Designing a minibinder against a DUF2931 family protein

The starting design is a 90-residue minibinder that lays its first helix, a loop and a strand against the strands of a DUF2931 family protein from Bacteroidota.

Target sequence, possibly one domain of the protein: MTRLFLLIILFIGQTSFGQSDTSFGKPIFWYRVSDPWAMFMGAEGPPFILYDNGKVLFWKGGGYNVTHLDESEKQELIDELNLRDTLFQKSRFYNATNPDPDGEIMATDNPSYSVFVRLDTMVRVSVYGYISSRDYRKRFPSQVLKIHDFVLNFDADRYTKWIPDKIEVMLSDYSHSPDTPIQWPTDWPNLNSPDTRKQEGYVTSIFLDKKHFSQLTKLIKKRREKQAFEINGKKYFIGYRFPIPGLY

Starting binder sequence: MAGENDVLAKIETLEETDKKVTLRATYTSVKGKEAIFEKTFDFAANGVTKFDPAVAHDFALDILESNMSEIARQLGIKGLDVVEADFVGQ

Predicted complex (target, then binder):
């Protein structure tokens, strides 16, 4: 009884230690830039996410990286970025494209810069208008500008590269594509795979093991504008995103 | 300090099905004028993989961006900043 219990605990404990070391917390602060030309709305990967347990995901060097902040470092970040400021007490939308009080022109097809804060409740502060425009920047809340610069310049002394175990491949109908399609690899998950998300009214998503990510990006890079992917005999335009722990 | 171009937004979900959502955005000027806009978003047509609060914010922003000039006209203002957005039932 006691020996068998100890053996079970040690075996389970060794397996659990390995799995639990990759655990993220709940996201408490993240920053996202929308693409006004995106095929898949809301799928843009945030370049920075702070989790409540001190994990940080950040985009640098062409990919995501993971680092860890201890509690003191996490609180210093919250204080430095002033994430408890009155700006983040309610959701707000700012139109930076109104540079002239007497102006009547409202611009279209601009990005939005969104700061999400979830310390108590989730709030979103968004600014519409290119941050690179000198005139538009004057209308950004200063704290949004500070967060933008922080995210762009963030680096860590110690981090590891991160890619999720599964890549979400999103499918959009492209039945009218005129070109000979790229064939979906036969050994990859497809429309009939058990993990493929099909829900009427939602985009179909195939979840691809990360070991295939390099081949996926090569196929996407060689795709011509009028060329679809053929998956189970149907033509699709595809995009992908990295499922971010706690976000989607 | 509220400016003349500042508005409050109330975002309500009027109807949600497995295929679409209808949102109502009510914009209120500092003088108390209201402008009301409704839009139905088909999930597949908008590339939505899951409807959640972040998507609701994106759809609400689409209503704003698509109607900025008409909102300003109905409210009698020359510019448009949303200084508070209240998402009812989200």
């Amino acid at each position: 009884m006691t020996r068998l219990f100890l053996l079970i605990i040690l075996f389970i404990g060794q397996t659990s230690f390995g799995q639990s070391d990759t655990s993220f917390g709940k996201p408490i602060f993240w920053y996202r830039v929308s693409d006004p030309w995106a095929m898949f709305m809301g799928a843009e990967g945030p370049p920075f996410i702070l989790y409540d347990n001190g994990k940080v995901l950040f985009w640098k060097g062409g990919g995501y990286n993971v680092t860890h902040l201890d509690e003191s470092e996490k609180q210093e970040l919250i204080d430095e970025l002033n994430l408890r400021d009155t700006l983040f007490q309610k959701s707000r939308f700012y139109n930076a494209t109104n540079p002239d009080p007497d102006g009547e022109i409202m611009a279209t097809d601009n990005p939005s810069y969104s700061v999400f804060v979830r310390l108590d409740t989730m709030v979103r502060v968004s600014v519409y208008g290119y941050i690179s425009s000198r005139d538009y920047r004057k209308r950004f809340p200063s704290q949004v500008l500070k967060i933008h610069d922080f995210v762009l310049n963030f680096d860590a002394d110690r981090y590891t590269k991160w890619i999720p175990d599964k890549i979400e491949v999103m499918l959009s109908d492209y039945s009218h594509s005129p070109d000979t399609p790229i064939q979906w690899p036969t050994d990859w998950p497809n429309l009939n795979s058990p993990d493929t998300r099909k829900q009427e009214g939602y985009v179909t998503s195939i979840f691809l093991d990360k070991k295939h990510f390099s081949q996926l990006t090569k196929l996407i890079k060689k795709r011509r504008e009028k060329q679809a992917f053929e998956i189970n005999g149907k033509k699709y335009f595809i995009g992908y995103r990295f499922p971010i722990p706690g976000l989607y | 300090m509220a400016g003349e171009n500042d508005v409050l937004a109330k975002i309500e979900t009027l109807e949600e099905t497995d295929k679409k959502v209808t949102l109502r955005a009510t914009y209120t000027s500092v003088k108390g004028k209201e402008a009301i806009f409704e839009k139905t978003f088909d999930f597949a047509a908008n590339g939505v993989t899951k409807f959640d609060p972040a998507v609701a914010h994106d759809f609400a922003l689409d209503i704003l961006e698509s109607n900025m000039s008409e909102i300003a006209r109905q409210l009698g203002i020359k510019g448009l900043d949303v200084v508070e957005a209240d998402f009812v039932g989200q």

On the binder's helix, Asp58 forms salt bridges with target Arg32 and Arg124, Leu61 and Leu64 rest on target Phe93, and Met68 lies against target Asn95, Met106 and Tyr128. Binder Val82 and Ala85 pair their backbones with target Phe93 and Ser91, while other binder loops reach the region around target Tyr202. All structures and outcomes here are computed predictions, with no measured affinities behind them.

1. V83T is inferior to the starting design by the score and is dropped. This loop valine only grazes target Arg92 and Phe93. Threonine adds a backbone hydrogen bond to Arg92, and binder Asp81 gains packing on target Tyr94, so the contacts do not explain the decline.

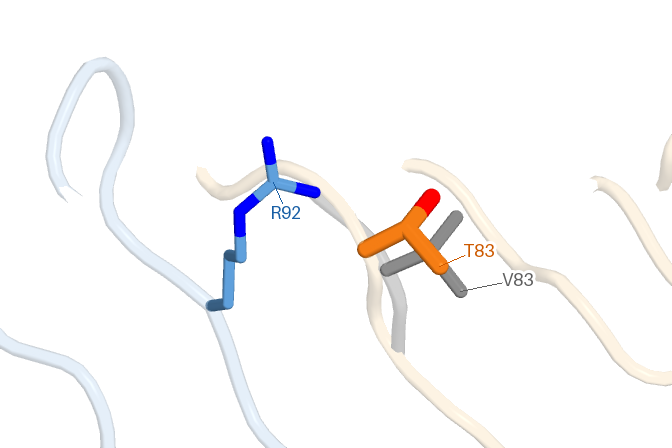
V83T beside target Arg92, with the old side chain in gray, the new one in orange and the target in blue. The close-ups each come from a single predicted structure, whose polar contacts are dashed; the discussion ignores those that don't recur across predictions.

2. D81Y comes out about level with the starting design, and aspartate stays. In this loop, tyrosine trades a salt bridge with target Arg139 for packing on target Tyr94 and Arg139 and a hydrogen bond to the arginine's backbone, while still bonding to target Asn95. Gains and losses may cancel.

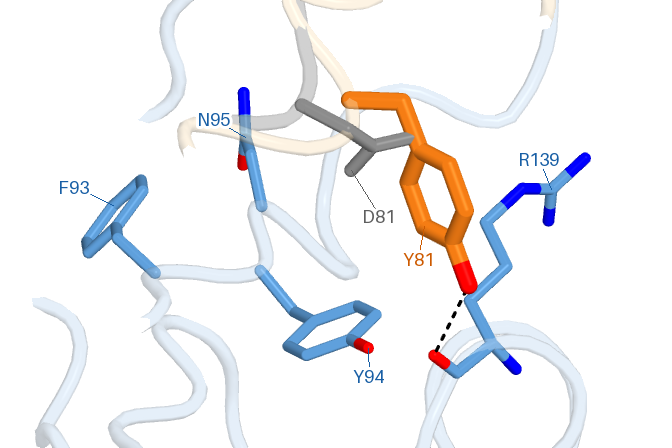
D81Y with target Phe93, Tyr94, Asn95 and Arg139.

3. The candidate L64Y/M68I/K78P/L80S is far inferior by the score and is discarded. It alters two helix residues that cover target Phe93 and Tyr128, a loop lysine with little contact, and a loop leucine whose backbone bonds to target Asn95. No reliable bound arrangement is predicted, and no single mutation can be blamed.

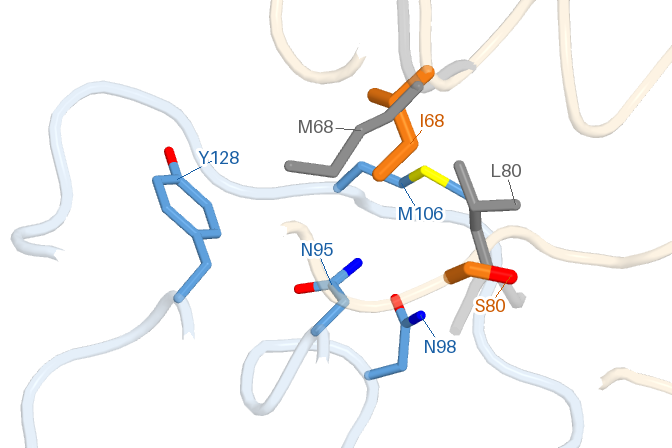
M68I and L80S laid onto the earlier design's pose, with target Asn95, Asn98, Met106 and Tyr128.

4. With L61M, the binder is superior by the score and becomes the best design so far. Leucine at this helix position touches target Phe93; methionine keeps that contact and also reaches target Arg124. Its longer, flexible side chain probably suits the space between the aromatic ring and the arginine.

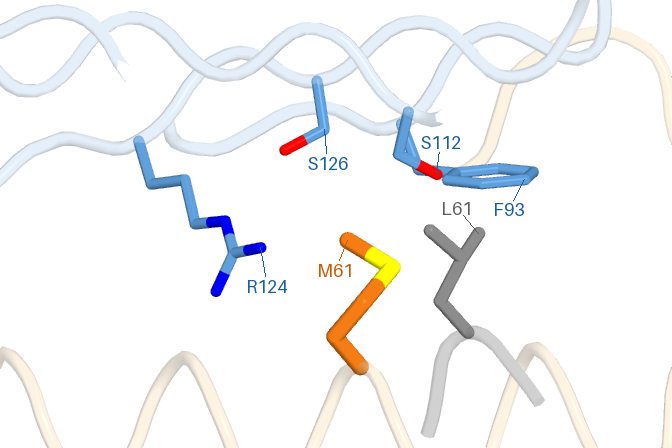
L61M with target Phe93, Ser112, Arg124 and Ser126.

5. Adding H57Q gives a superior design by the score, and it is carried forward. In the best design so far, this helix histidine hydrogen-bonds to target Ser91 and lies against target Met122 and Arg124. Glutamine preserves these contacts and adds a hydrogen bond to the Met122 backbone, plausibly because its flexible amide can face both polar partners.

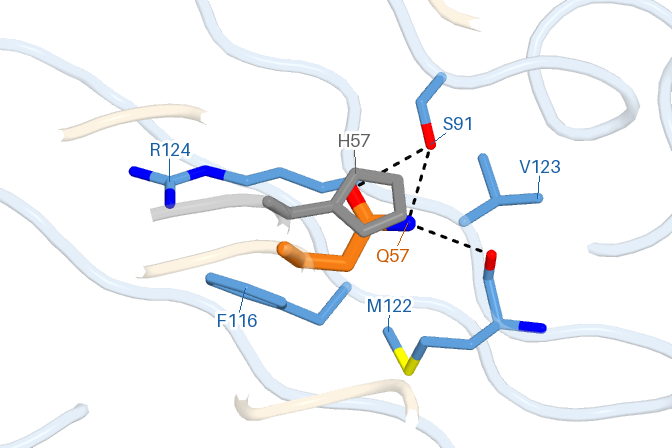
H57Q with target Ser91, Met122 and Arg124.

6. D58G proves far inferior by the score, so aspartate is retained. Glycine loses the salt bridges to target Arg32 and Arg124, and a new contact between binder Lys78 and target Gly103 does not compensate. The two arginines likely favor a negative partner, and glycine may also loosen the helix.

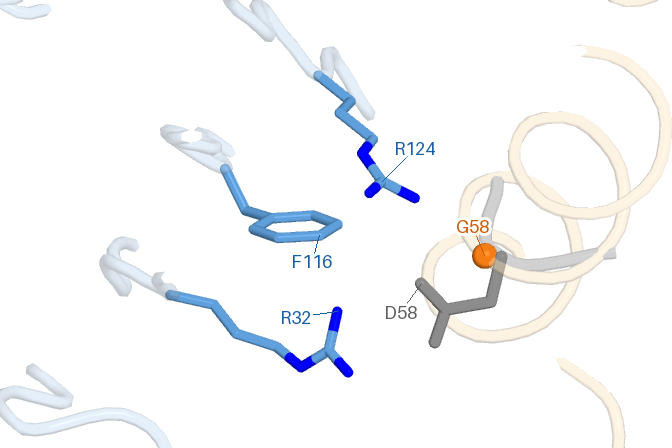
D58G with target Arg32, Phe116 and Arg124.

7. F43L/T49K/E65L/A85M is superior by the score, and all four mutations join the best design so far. Loop position 43 has no lasting target contact on either side of this change, whereas loop position 49 gains one with target Thr15. On the helix, Glu65, by now only brushing target Ser112, becomes a leucine resting on target Phe93. On the strand, Met85 keeps the backbone pairing with target Ser91 and adds packing there.

   Elsewhere, binder Asp81 and Val82 regain bonds to the target backbone, while binder Asp52, Met68 and Leu80 lose contacts with target Arg118, Met106 and Asn95, respectively. Fuller hydrophobic cover of Phe93 is a reasonable explanation, but no mutation's share is isolated.

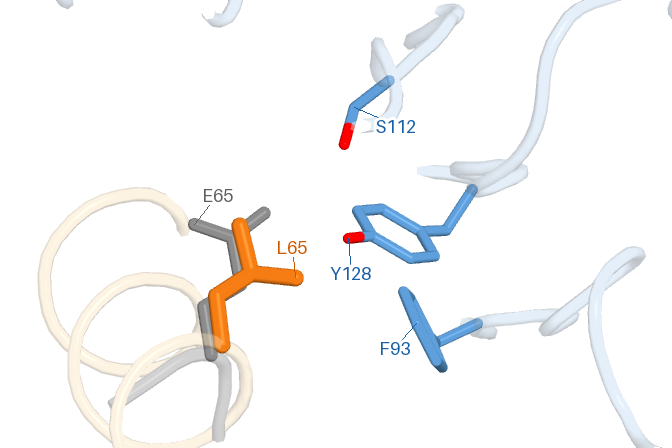
E65L with target Phe93, Ser112 and Tyr128.

8. A44V/G79F/D81K/V83A yields a candidate far inferior by the score, which is set aside. Before these loop mutations, Ala44 and Gly79 hardly meet the target, Asp81 hydrogen-bonds to target Asn95 and Asn98, and the Val83 backbone bonds to target Arg92. Afterward the binder cannot be placed with confidence. Added bulk or the reversed charge could be responsible.

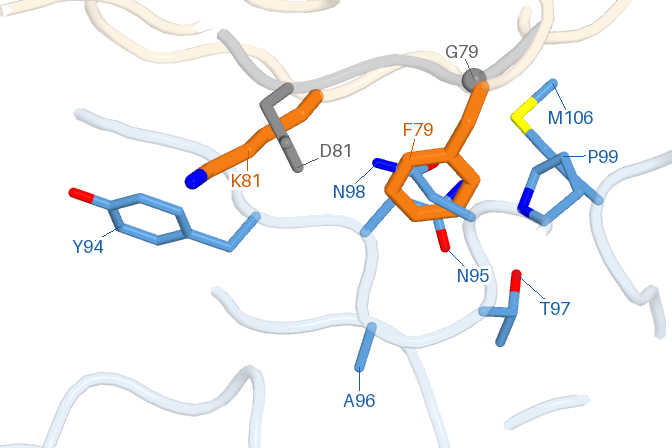
D81K and G79F laid onto the earlier design's pose, near target Tyr94, Asn95, Asn98, Pro99 and Met106.

9. F87T is far inferior by the score, and phenylalanine stays. This strand residue only skims target Ser91, and threonine makes no stable contact. Yet the binder shifts: its Gln57 and Asp81 lose hydrogen bonds to target Met122 and Asn98, although packing appears at target Pro101 and Tyr94. Phenylalanine may support the binder's own fold and so position its neighbors.

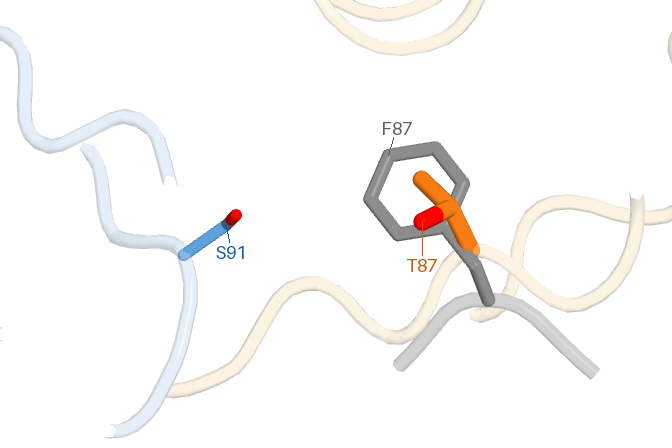
F87T beside target Ser91.

10. For M68F/V83Q/E84Y/M85T, the result is far inferior by the score, and nothing is kept. On the helix, Phe68 still touches target Phe93 but leaves Tyr128 for target Asn95, Ile105 and Met106. Binder Gln83 contacts target Lys90 and Arg92, the salt bridge from Glu84 to Lys90 disappears, and backbone pairing with target Ser91 passes from binder position 85 to 84. The shifted binder also loses its bonds to target Asn98. A slipped strand pairing may outweigh the new contacts, though the mutations' effects cannot be separated.

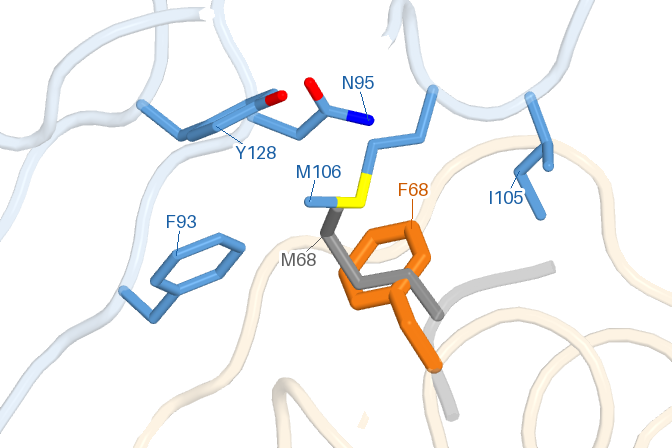
M68F with target Phe93, Asn95, Ile105, Met106 and Tyr128.

11. K49T/Q57W/D58W/L65I is rejected as far inferior by the score. The binder adopts a different pose, with its loop Thr49 against target Met170 and Val203. On the helix, Trp57 hydrogen-bonds to target Ser126 instead of Ser91 and Met122, Trp58 lies on target Ser34 and Met41, and Ile65 touches target Phe93 and Tyr128. Losing the Asp58 salt bridges probably contributes, as D58G suggests.

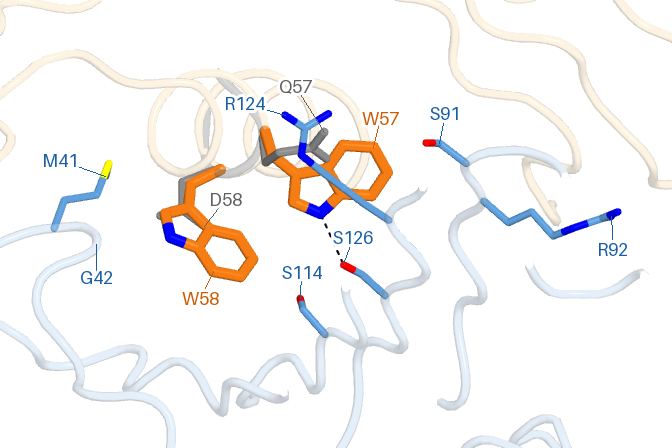
Q57W and D58W, with the old binder laid onto the new pose, near target Met41, Ser91, Arg124 and Ser126.

12. A45H leaves the score about unchanged and is not adopted. The loop alanine touches target Gln199 and Tyr202, while histidine keeps only Tyr202. Binder Gln57 gains a backbone hydrogen bond to target Arg124, which may balance the loss.

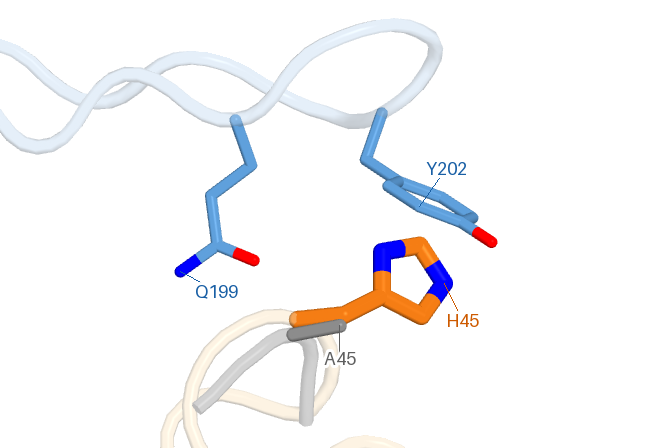
A45H with target Gln199 and Tyr202.

13. F59M roughly ties with the best design so far, which keeps its phenylalanine. Neither side chain holds a steady target contact from this helix position, which may explain the tolerance. The extra bond from binder Gln57 to target Arg124 appears again, without evident benefit.

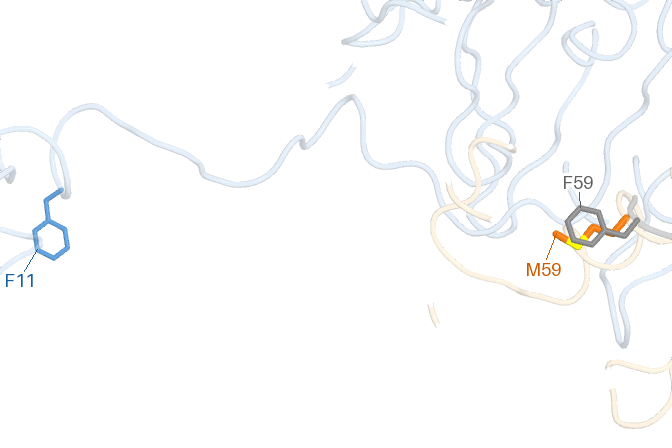
F59M near target Phe11.

14. D62T makes little difference to the score, and aspartate remains. Threonine gives up this helix position's contact with target Ile9, suggesting that a charged side chain touching that hydrophobic residue contributes little.

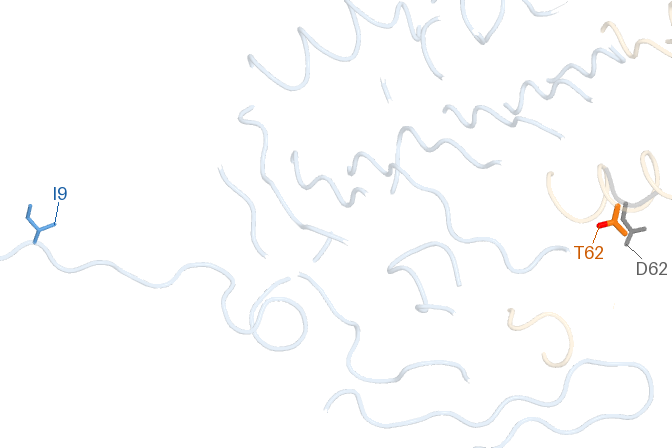
D62T near target Ile9.

15. M68G makes the binder far inferior by the score and is dropped. Methionine spans target Phe93 and Tyr128, whereas glycine scarcely reaches target Met106. The binder shifts, its Ala45 leaves target Gln199 and Tyr202, and its Lys78 loses a hydrogen bond to target Pro101. Methionine probably anchors the helix, which glycine may also destabilize.

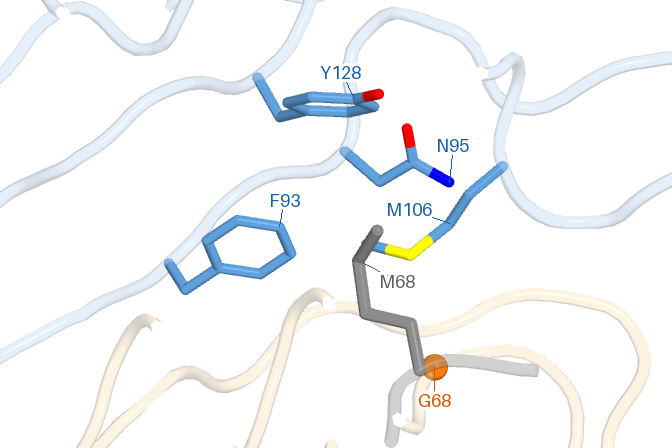
M68G with target Phe93, Asn95, Met106 and Tyr128.

The best design overall is candidate 7, carrying F43L/T49K/H57Q/L61M/E65L/A85M. It is far superior to the start by the score, and its interface is predicted with confidence.

Final binder sequence: MAGENDVLAKIETLEETDKKVTLRATYTSVKGKEAIFEKTFDLAANGVKKFDPAVAQDFAMDILLSNMSEIARQLGIKGLDVVEMDFVGQ

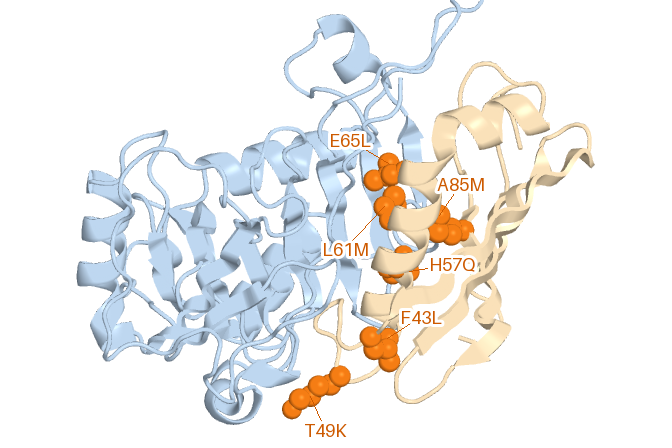
The whole final complex, with the target in pale blue, the binder in pale orange and side chains that differ from the start as orange spheres.

For this target, the predictions favor a binder that surrounds target Phe93 with nonaromatic hydrophobic side chains: Met61, Leu64, Leu65, Met68 and Val82. Beside that patch, they favor an amide at binder position 57 for target Ser91 and Met122, and an acid at 58 for target Arg32 and Arg124. Binder residues 81 to 85 hydrogen-bond along the target strand, with Glu84 facing target Lys90. Positions 45, 59 and 62 tolerate the substitutions tried, as does 81 with tyrosine. The predictions argue against glycine at 58 or 68, threonine at 83, and combinations that displace the helix or the strand pairing. They also favor keeping Phe87, even though it makes little contact with the target.